Biochemist: The target is a bacterial polymerase beta nucleotidyltransferase domain-containing protein: MMDYVIAWKDRIRGDEEKRVKLFQEAMDAAIHAAQILVDEFGASKVYLFGSLLNIDDFTIHSDVDIAVEGLKVELYFKALNHIWAILPRGVGIDLVPLEDAGESLKAKIFEIGAILYEKRLAYP

The starting design is a 67-residue minibinder: SMFEHLWRKFQSLAARGDKEHYARVMRRLVEAFRGYLEENAEEITETEREVLRRAEEVLRMKEAALA

Modelled complex:
Amino acid sequence: MMDYVIAWKDRIRGDEEKRVKLFQEAMDAAIHAAQILVDEFGASKVYLFGSLLNIDDFTIHSDVDIAVEGLKVELYFKALNHIWAILPRGVGIDLVPLEDAGESLKAKIFEIGAILYEKRLAYP
Amino acid sequence: SMFEHLWRKFQSLAARGDKEHYARVMRRLVEAFRGYLEENAEEITETEREVLRRAEEVLRMKEAALA
């Protein structure tokens, strides 16, 4: 009885530790992806939305959900290919051009999303 | 493939919104994907070409439904 309870608790702790580590890796990848989009592909601003906003919503099956403002549509798949190379194993990407998002998604991003990175303004 | 997975996500998002808006968005993305494949022709797999053909077919059907 006691040995089974201890083994069960150890497994639950291990699974939670793996989930938290993957969340941190996914957040790091999201920030890196935002930098790539702005610095290498000319985007103006990148937002985080979805399950990475709150660790309690994150699972080991979650995607990185990011919206991008100012990415030229002809660059979308090239940018996506570069971002996909930096994702943790088993973590996918949902890259959404903000200009093409539906109104309900835009409202959600503006209300509860987080800015990950944005283009610096030129000095006057 | 990565492109098939992401294309399915775009179709799901398009199905939830204004159908004319999402058909125009899908056309722009399909055209961008074609341009990407043309720029990278020597690196493109048959799977990726099949994804493009299926995306073009889905787009054609969506546009016909709006006519």

Where does it sit?

Structural biologist: On a largely hydrophobic target helix bearing Val73, Tyr76, Phe77, Leu80 and Trp84, with acidic Asp63 and Asp100 nearby. The binder's first two helices cover this site. All structures and binding effects here are computed, not measured.

Biochemist: Binder His5, in helix 1, grazes target Asp63. Would H5S be expected to raise or lower binding?

Structural biologist: Lower it, most likely. No reliable pose emerges, and that faint contact hardly explains the loss.

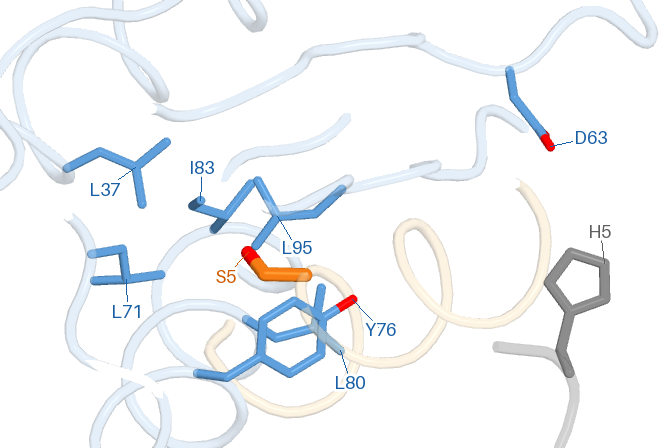
H5S overlaid on the parent pose, with the old side chain gray, the new one orange and target residues, including Asp63 and Leu80, blue. These views use one predicted model apiece and draw its polar contacts as dashes; only those that persist from model to model count as bonds in the text.

Biochemist: Binder Phe3 and Tyr36 touch target Phe77, Tyr36 also meets target Lys78, and binder Glu39 has no steady partner. Is F3L+Y36M+E39Y stronger or weaker?

Structural biologist: Weaker in the prediction, with no dependable pose. Losing two aromatic rings around target Phe77 may matter, but the substitutions can't be separated.

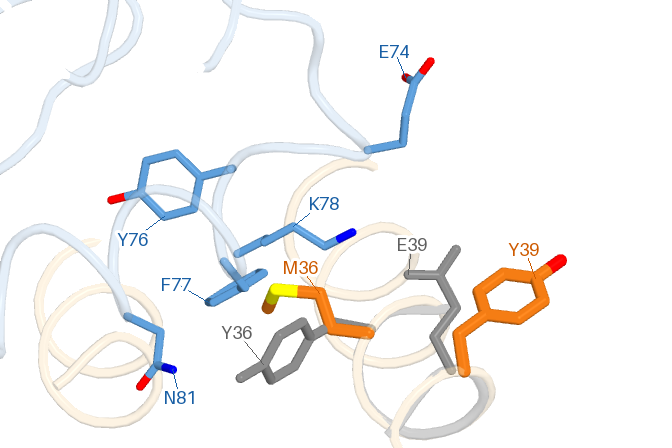
Y36M and E39Y overlaid on the parent pose, near target Phe77 and Lys78.

Biochemist: Binder Arg28, in helix 2, rests against target Val73 and forms a salt bridge with Asp100. Is binding better with R28K?

Structural biologist: Yes, predicted to be better. Lysine keeps both contacts, and binder His5 gains one with target Trp84. Perhaps the smaller charged group fits more easily. This becomes the parent sequence, on which further variants are built.

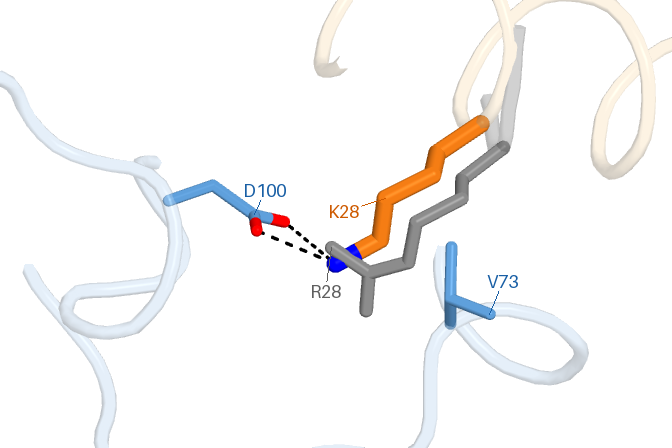
R28K with target Val73 and Asp100.

Biochemist: Binder Val25 lies against target Asp100. True or false: V25N would boost affinity.

Structural biologist: False; predicted affinity falls sharply, and the pose is uncertain. Asparagine is polar and a poor helix former, so it may spoil a snug fit.

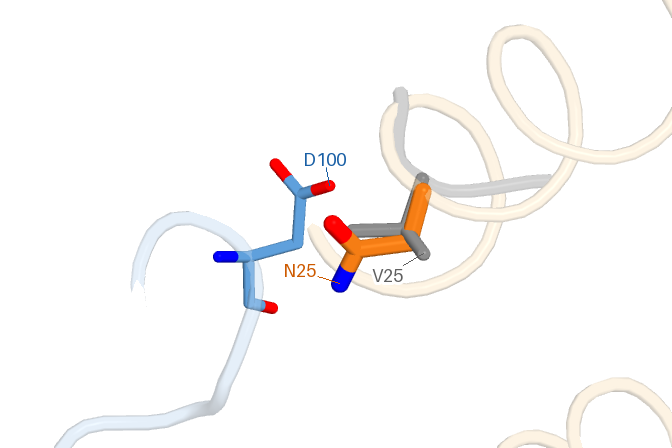
V25N overlaid on the parent pose, beside target Asp100.

Biochemist: Binder Lys28 spans target Val73 and Asp100. After K28Y, does it bind more or less avidly?

Structural biologist: Far less avidly, the modelling suggests, with no trustworthy pose. Tyrosine adds bulk and can't form the salt bridge, either of which could hurt.

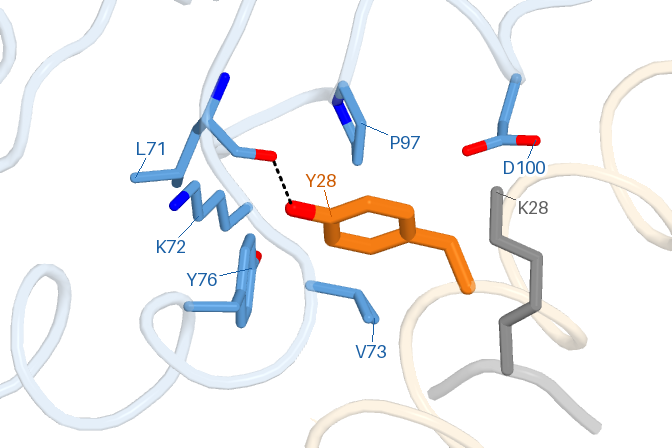
K28Y among target Val73, Tyr76 and Asp100.

Biochemist: Binder Arg24, in helix 2, has no lasting target contact. Would R24K raise or lower binding?

Structural biologist: Neither; predicted binding is about unchanged. Lysine finds no partner either. Binder Tyr22 gains a hydrogen bond to the backbone of target Gly102 without evident benefit, so the parent sequence keeps Arg24.

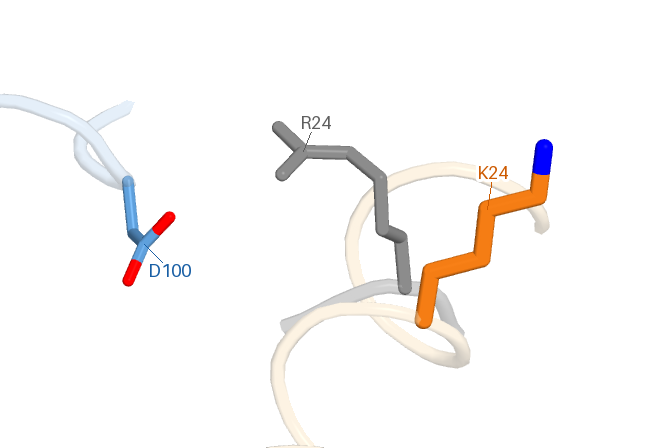
R24K with target Asp100.

Biochemist: Binder Lys9, initially paired with target Asp63, forms a salt bridge with Asp94 in the parent sequence. Would you call K9H stronger or weaker?

Structural biologist: Much weaker, as modelled, and it can't be placed confidently. Histidine is shorter and mostly neutral, so it probably can't sustain that pairing.

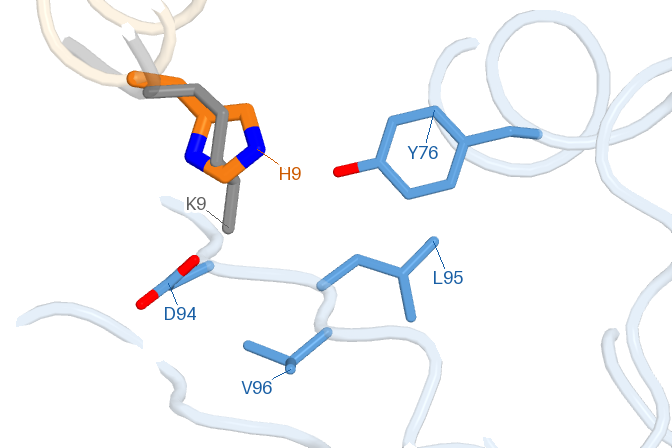
K9H overlaid on the parent pose, near target Tyr76 and Asp94.

Biochemist: Binder Arg8, in helix 1, only brushes target Asp63 and Ile93. Does R8W bind better?

Structural biologist: No, it's predicted to be about the same, and isn't kept. Tryptophan makes no steady contact, suggesting a peripheral position.

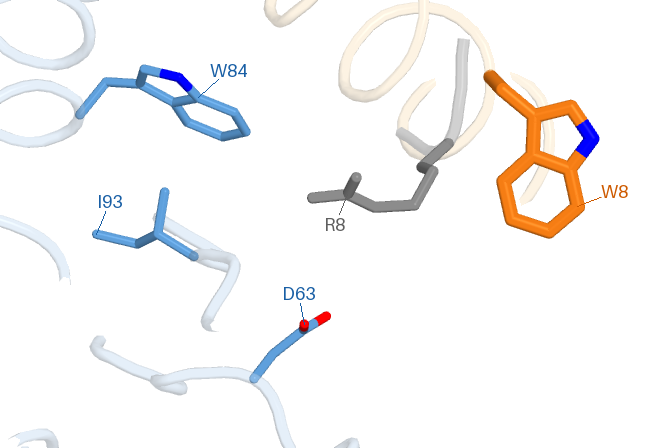
R8W with target Asp63, Trp84 and Ile93.

Biochemist: Binder Met2 touches target Phe77, Leu80 and Asn81. Binder Phe3 now lacks a steady contact, while Phe33 meets target Phe77. True or false: M2F+F3P+F33Y would boost affinity.

Structural biologist: True, computed affinity goes up, and this becomes the parent sequence. The pose shifts: binder Phe2 lies against target Leu80, Asn81 and Trp84, Pro3 has no steady partner, and Tyr33 stays on target Phe77. Binder His5, Leu29 and Val30 gain packing against target Ile93, Val73 and Phe77, respectively. Binder His21 loses packing against target Asp100, as do Ala32 and Tyr36 against Phe77. A ring plausibly suits the patch by Trp84, but no single substitution can take the credit.

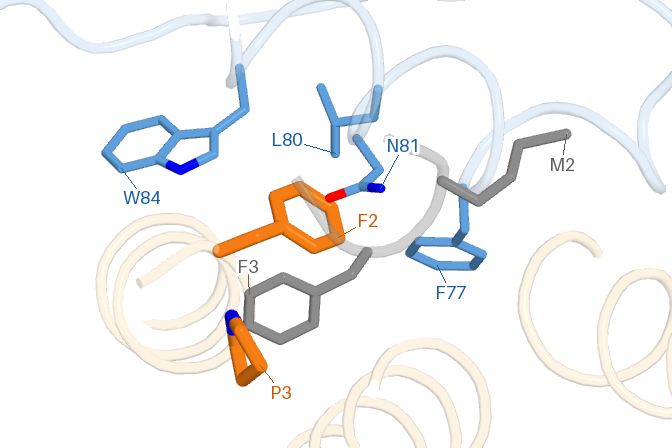
M2F and F3P near target Phe77, Leu80, Asn81 and Trp84, with the old binder overlaid on the new pose.

Biochemist: Binder Leu13, in helix 1, scarcely reaches target Asp94. After L13F, is binding more or less avid?

Structural biologist: Apparently neither; modelled binding looks unchanged. The ring finds no stable contact, so its bulk seems to add nothing. Leu13 stays.

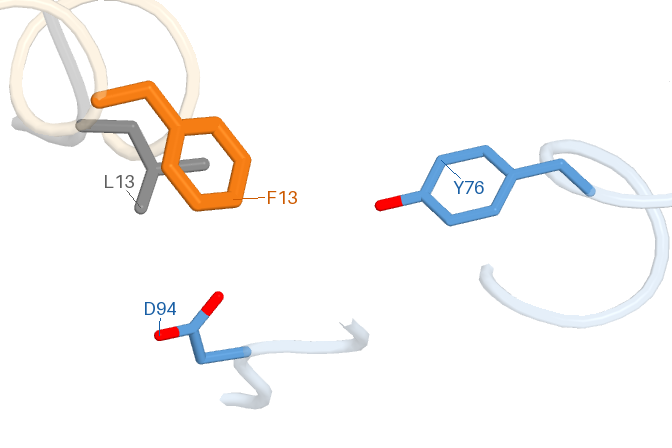
L13F with target Tyr76 and Asp94.

Biochemist: Binder Leu29 covers target Val73, Tyr76 and Phe77, binder Ala32 meets target Val73 and Glu74, and Pro3 has no steady partner. Would P3F+L29G+A32G raise or lower binding?

Structural biologist: Lower it greatly, by prediction, leaving no reliable pose. Two glycines probably strip away packing and loosen helix 2, though P3F may contribute too.

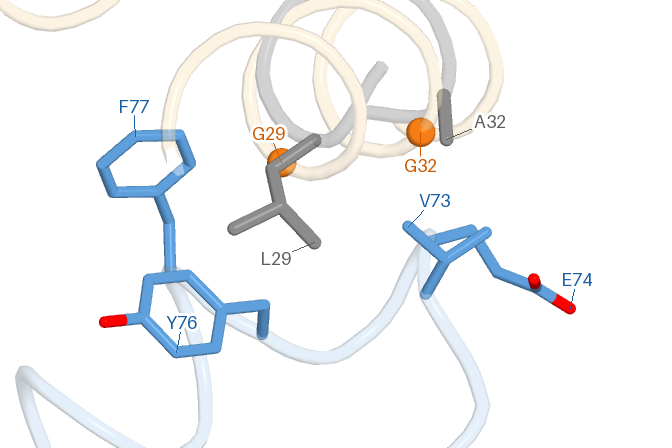
L29G and A32G facing target Val73, Glu74, Tyr76 and Phe77.

Biochemist: What about A32M alone, replacing that alanine against target Val73 and Glu74? Stronger or weaker?

Structural biologist: Weaker, as computed. Methionine reaches target Val73, Tyr76 and Phe77, and the pose moves. Binder Lys28 and Tyr36 gain packing against target Asp100 and Phe77, respectively. But binder Lys9 loses packing against target Asp94, and target Asp100 loses its contact with binder Val25 and its backbone hydrogen bond with His21. The longer side chain may lever the binder out of position.

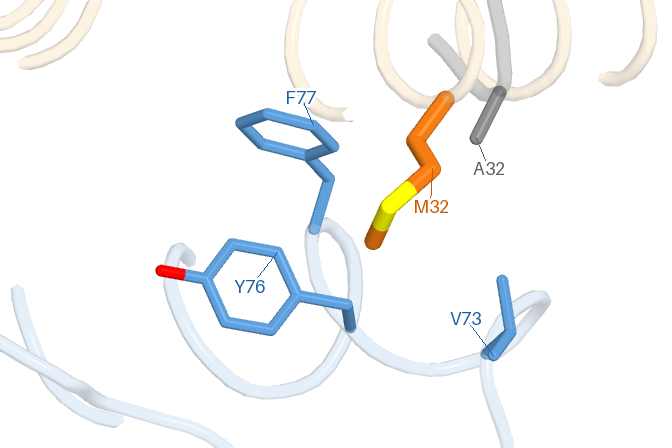
A32M against target Val73, Tyr76 and Phe77, with the old binder overlaid on the new pose.

Biochemist: Binder Tyr33 leans on target Phe77. Is binding better with Y33Q?

Structural biologist: No, it's predicted to be far worse, with no convincing pose. Phenylalanine and tyrosine both make this contact, so the ring is probably what counts.

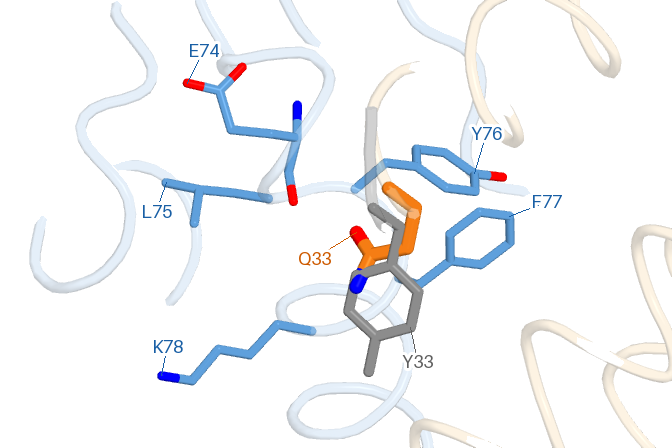
Y33Q near target Phe77 and Lys78.

Biochemist: Binder Lys28 still contacts target Val73 and Asp100. True or false: reverting with K28R would boost affinity.

Structural biologist: False; expected affinity goes down. Arginine makes the same contacts, so they don't explain the repeated preference for lysine.

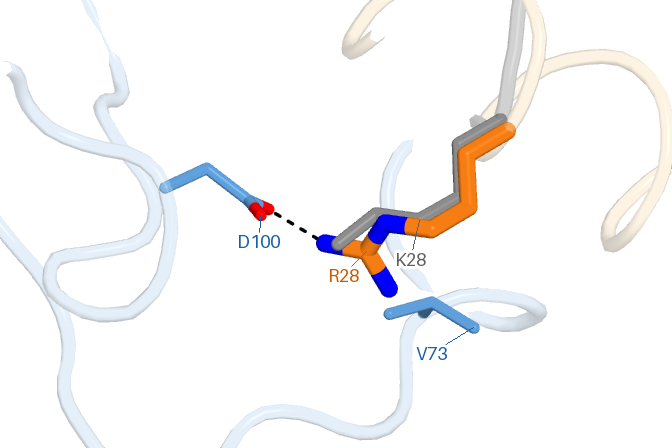
K28R with target Val73 and Asp100.

Biochemist: And after K28A, at that same lysine, does it bind more or less avidly?

Structural biologist: Much less avidly, it seems from the prediction, and placement is uncertain. Alanine lacks both reach and charge. Taken with tyrosine, that suggests the salt bridge matters.

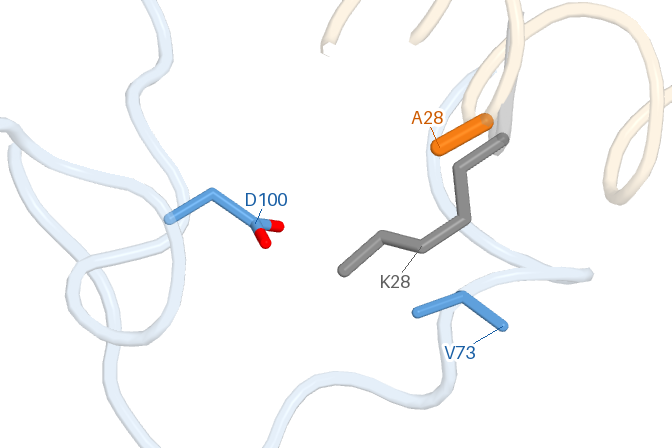
K28A overlaid on the parent pose, near target Val73 and Asp100.

Biochemist: Binder Met26, in helix 2, makes no consistent target contact. Would M26L raise or lower binding?

Structural biologist: Raise it substantially, the prediction says, making this the parent sequence. Leucine has no steady target contact either, while binder His5 and Leu29 lose contacts with target Gly92 and Val73, respectively. The interface doesn't explain the gain; leucine might improve the binder's internal packing.

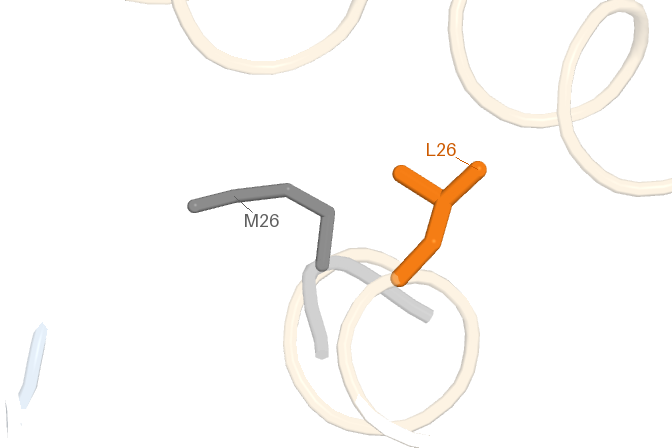
M26L, with no target residue close enough to be drawn.

Biochemist: Binder Phe2 touches target Leu80, Asn81 and Trp84. Binder Phe10 and Leu29 share target Phe77, and Leu29 also meets target Tyr76. Is F2Y+F10L+L29P stronger or weaker?

Structural biologist: Far weaker, as modelled, with no credible pose. Proline within helix 2 is my main suspect because it disrupts backbone hydrogen bonding, but its effect isn't isolated.

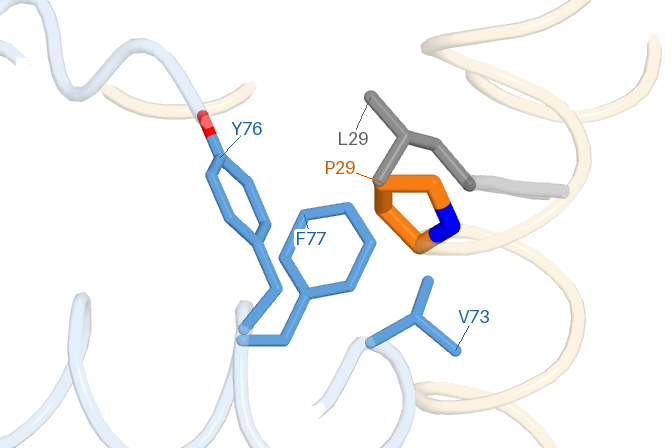
L29P facing target Val73, Tyr76 and Phe77.

Biochemist: Binder His21 rests on target Asp100 and hydrogen-bonds to its backbone. Binder Lys28 spans target Val73 and Asp100, and binder Ala32 touches target Val73 and Phe77. Does H21Y+K28V+A32W bind better?

Structural biologist: No, predicted binding is far worse, and the pose is unresolved. Lost charge, a disturbed hydrogen bond and crowding by tryptophan could each contribute.

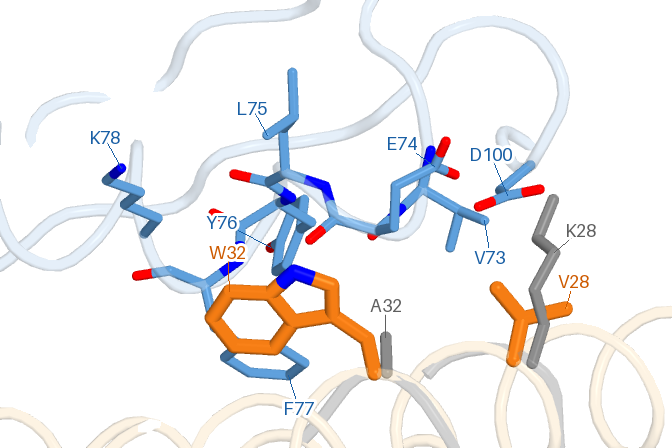
A32W and K28V overlaid on the parent pose, near target Val73, Phe77 and Asp100.

Biochemist: Which design comes out best overall?

Structural biologist: The one carrying M2F+F3P+M26L+R28K+F33Y, which has a confidently modelled interface and is predicted to bind far better than the start: SFPEHLWRKFQSLAARGDKEHYARVLRKLVEAYRGYLEENAEEITETEREVLRRAEEVLRMKEAALA

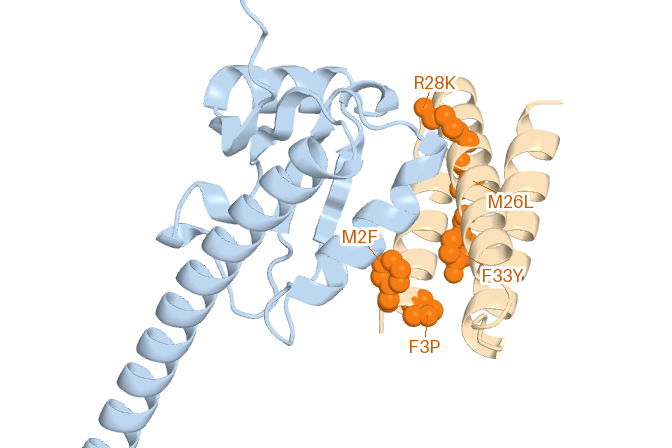
The final complex, with the target pale blue, the binder pale orange and side chains that differ from the start as orange spheres.

Biochemist: So what does this target want from a binder?

Structural biologist: The predictions favor a hydrophobic center with charged partners at its edge. Binder Leu6, Phe10, Leu29, Ala32, Tyr33 and Tyr36 surround target Phe77, with a ring preferred at position 33 and a small side chain at 32. Binder Phe2 and His5 cover target Trp84, and His5 hydrogen-bonds to the backbone of target Ile93.

At the edge, they favor lysines at binder positions 9 and 28, paired with target Asp94 and Asp100, with binder His21 and nonpolar Val25 also against Asp100. Away from the contacts, leucine is preferred to methionine at binder position 26.

They argue against removing either positive charge, placing polar amides at 25 or 33, enlarging 32 and, less certainly, putting glycine or proline within helix 2. Adding rings at peripheral positions 8 and 13 brings no predicted gain.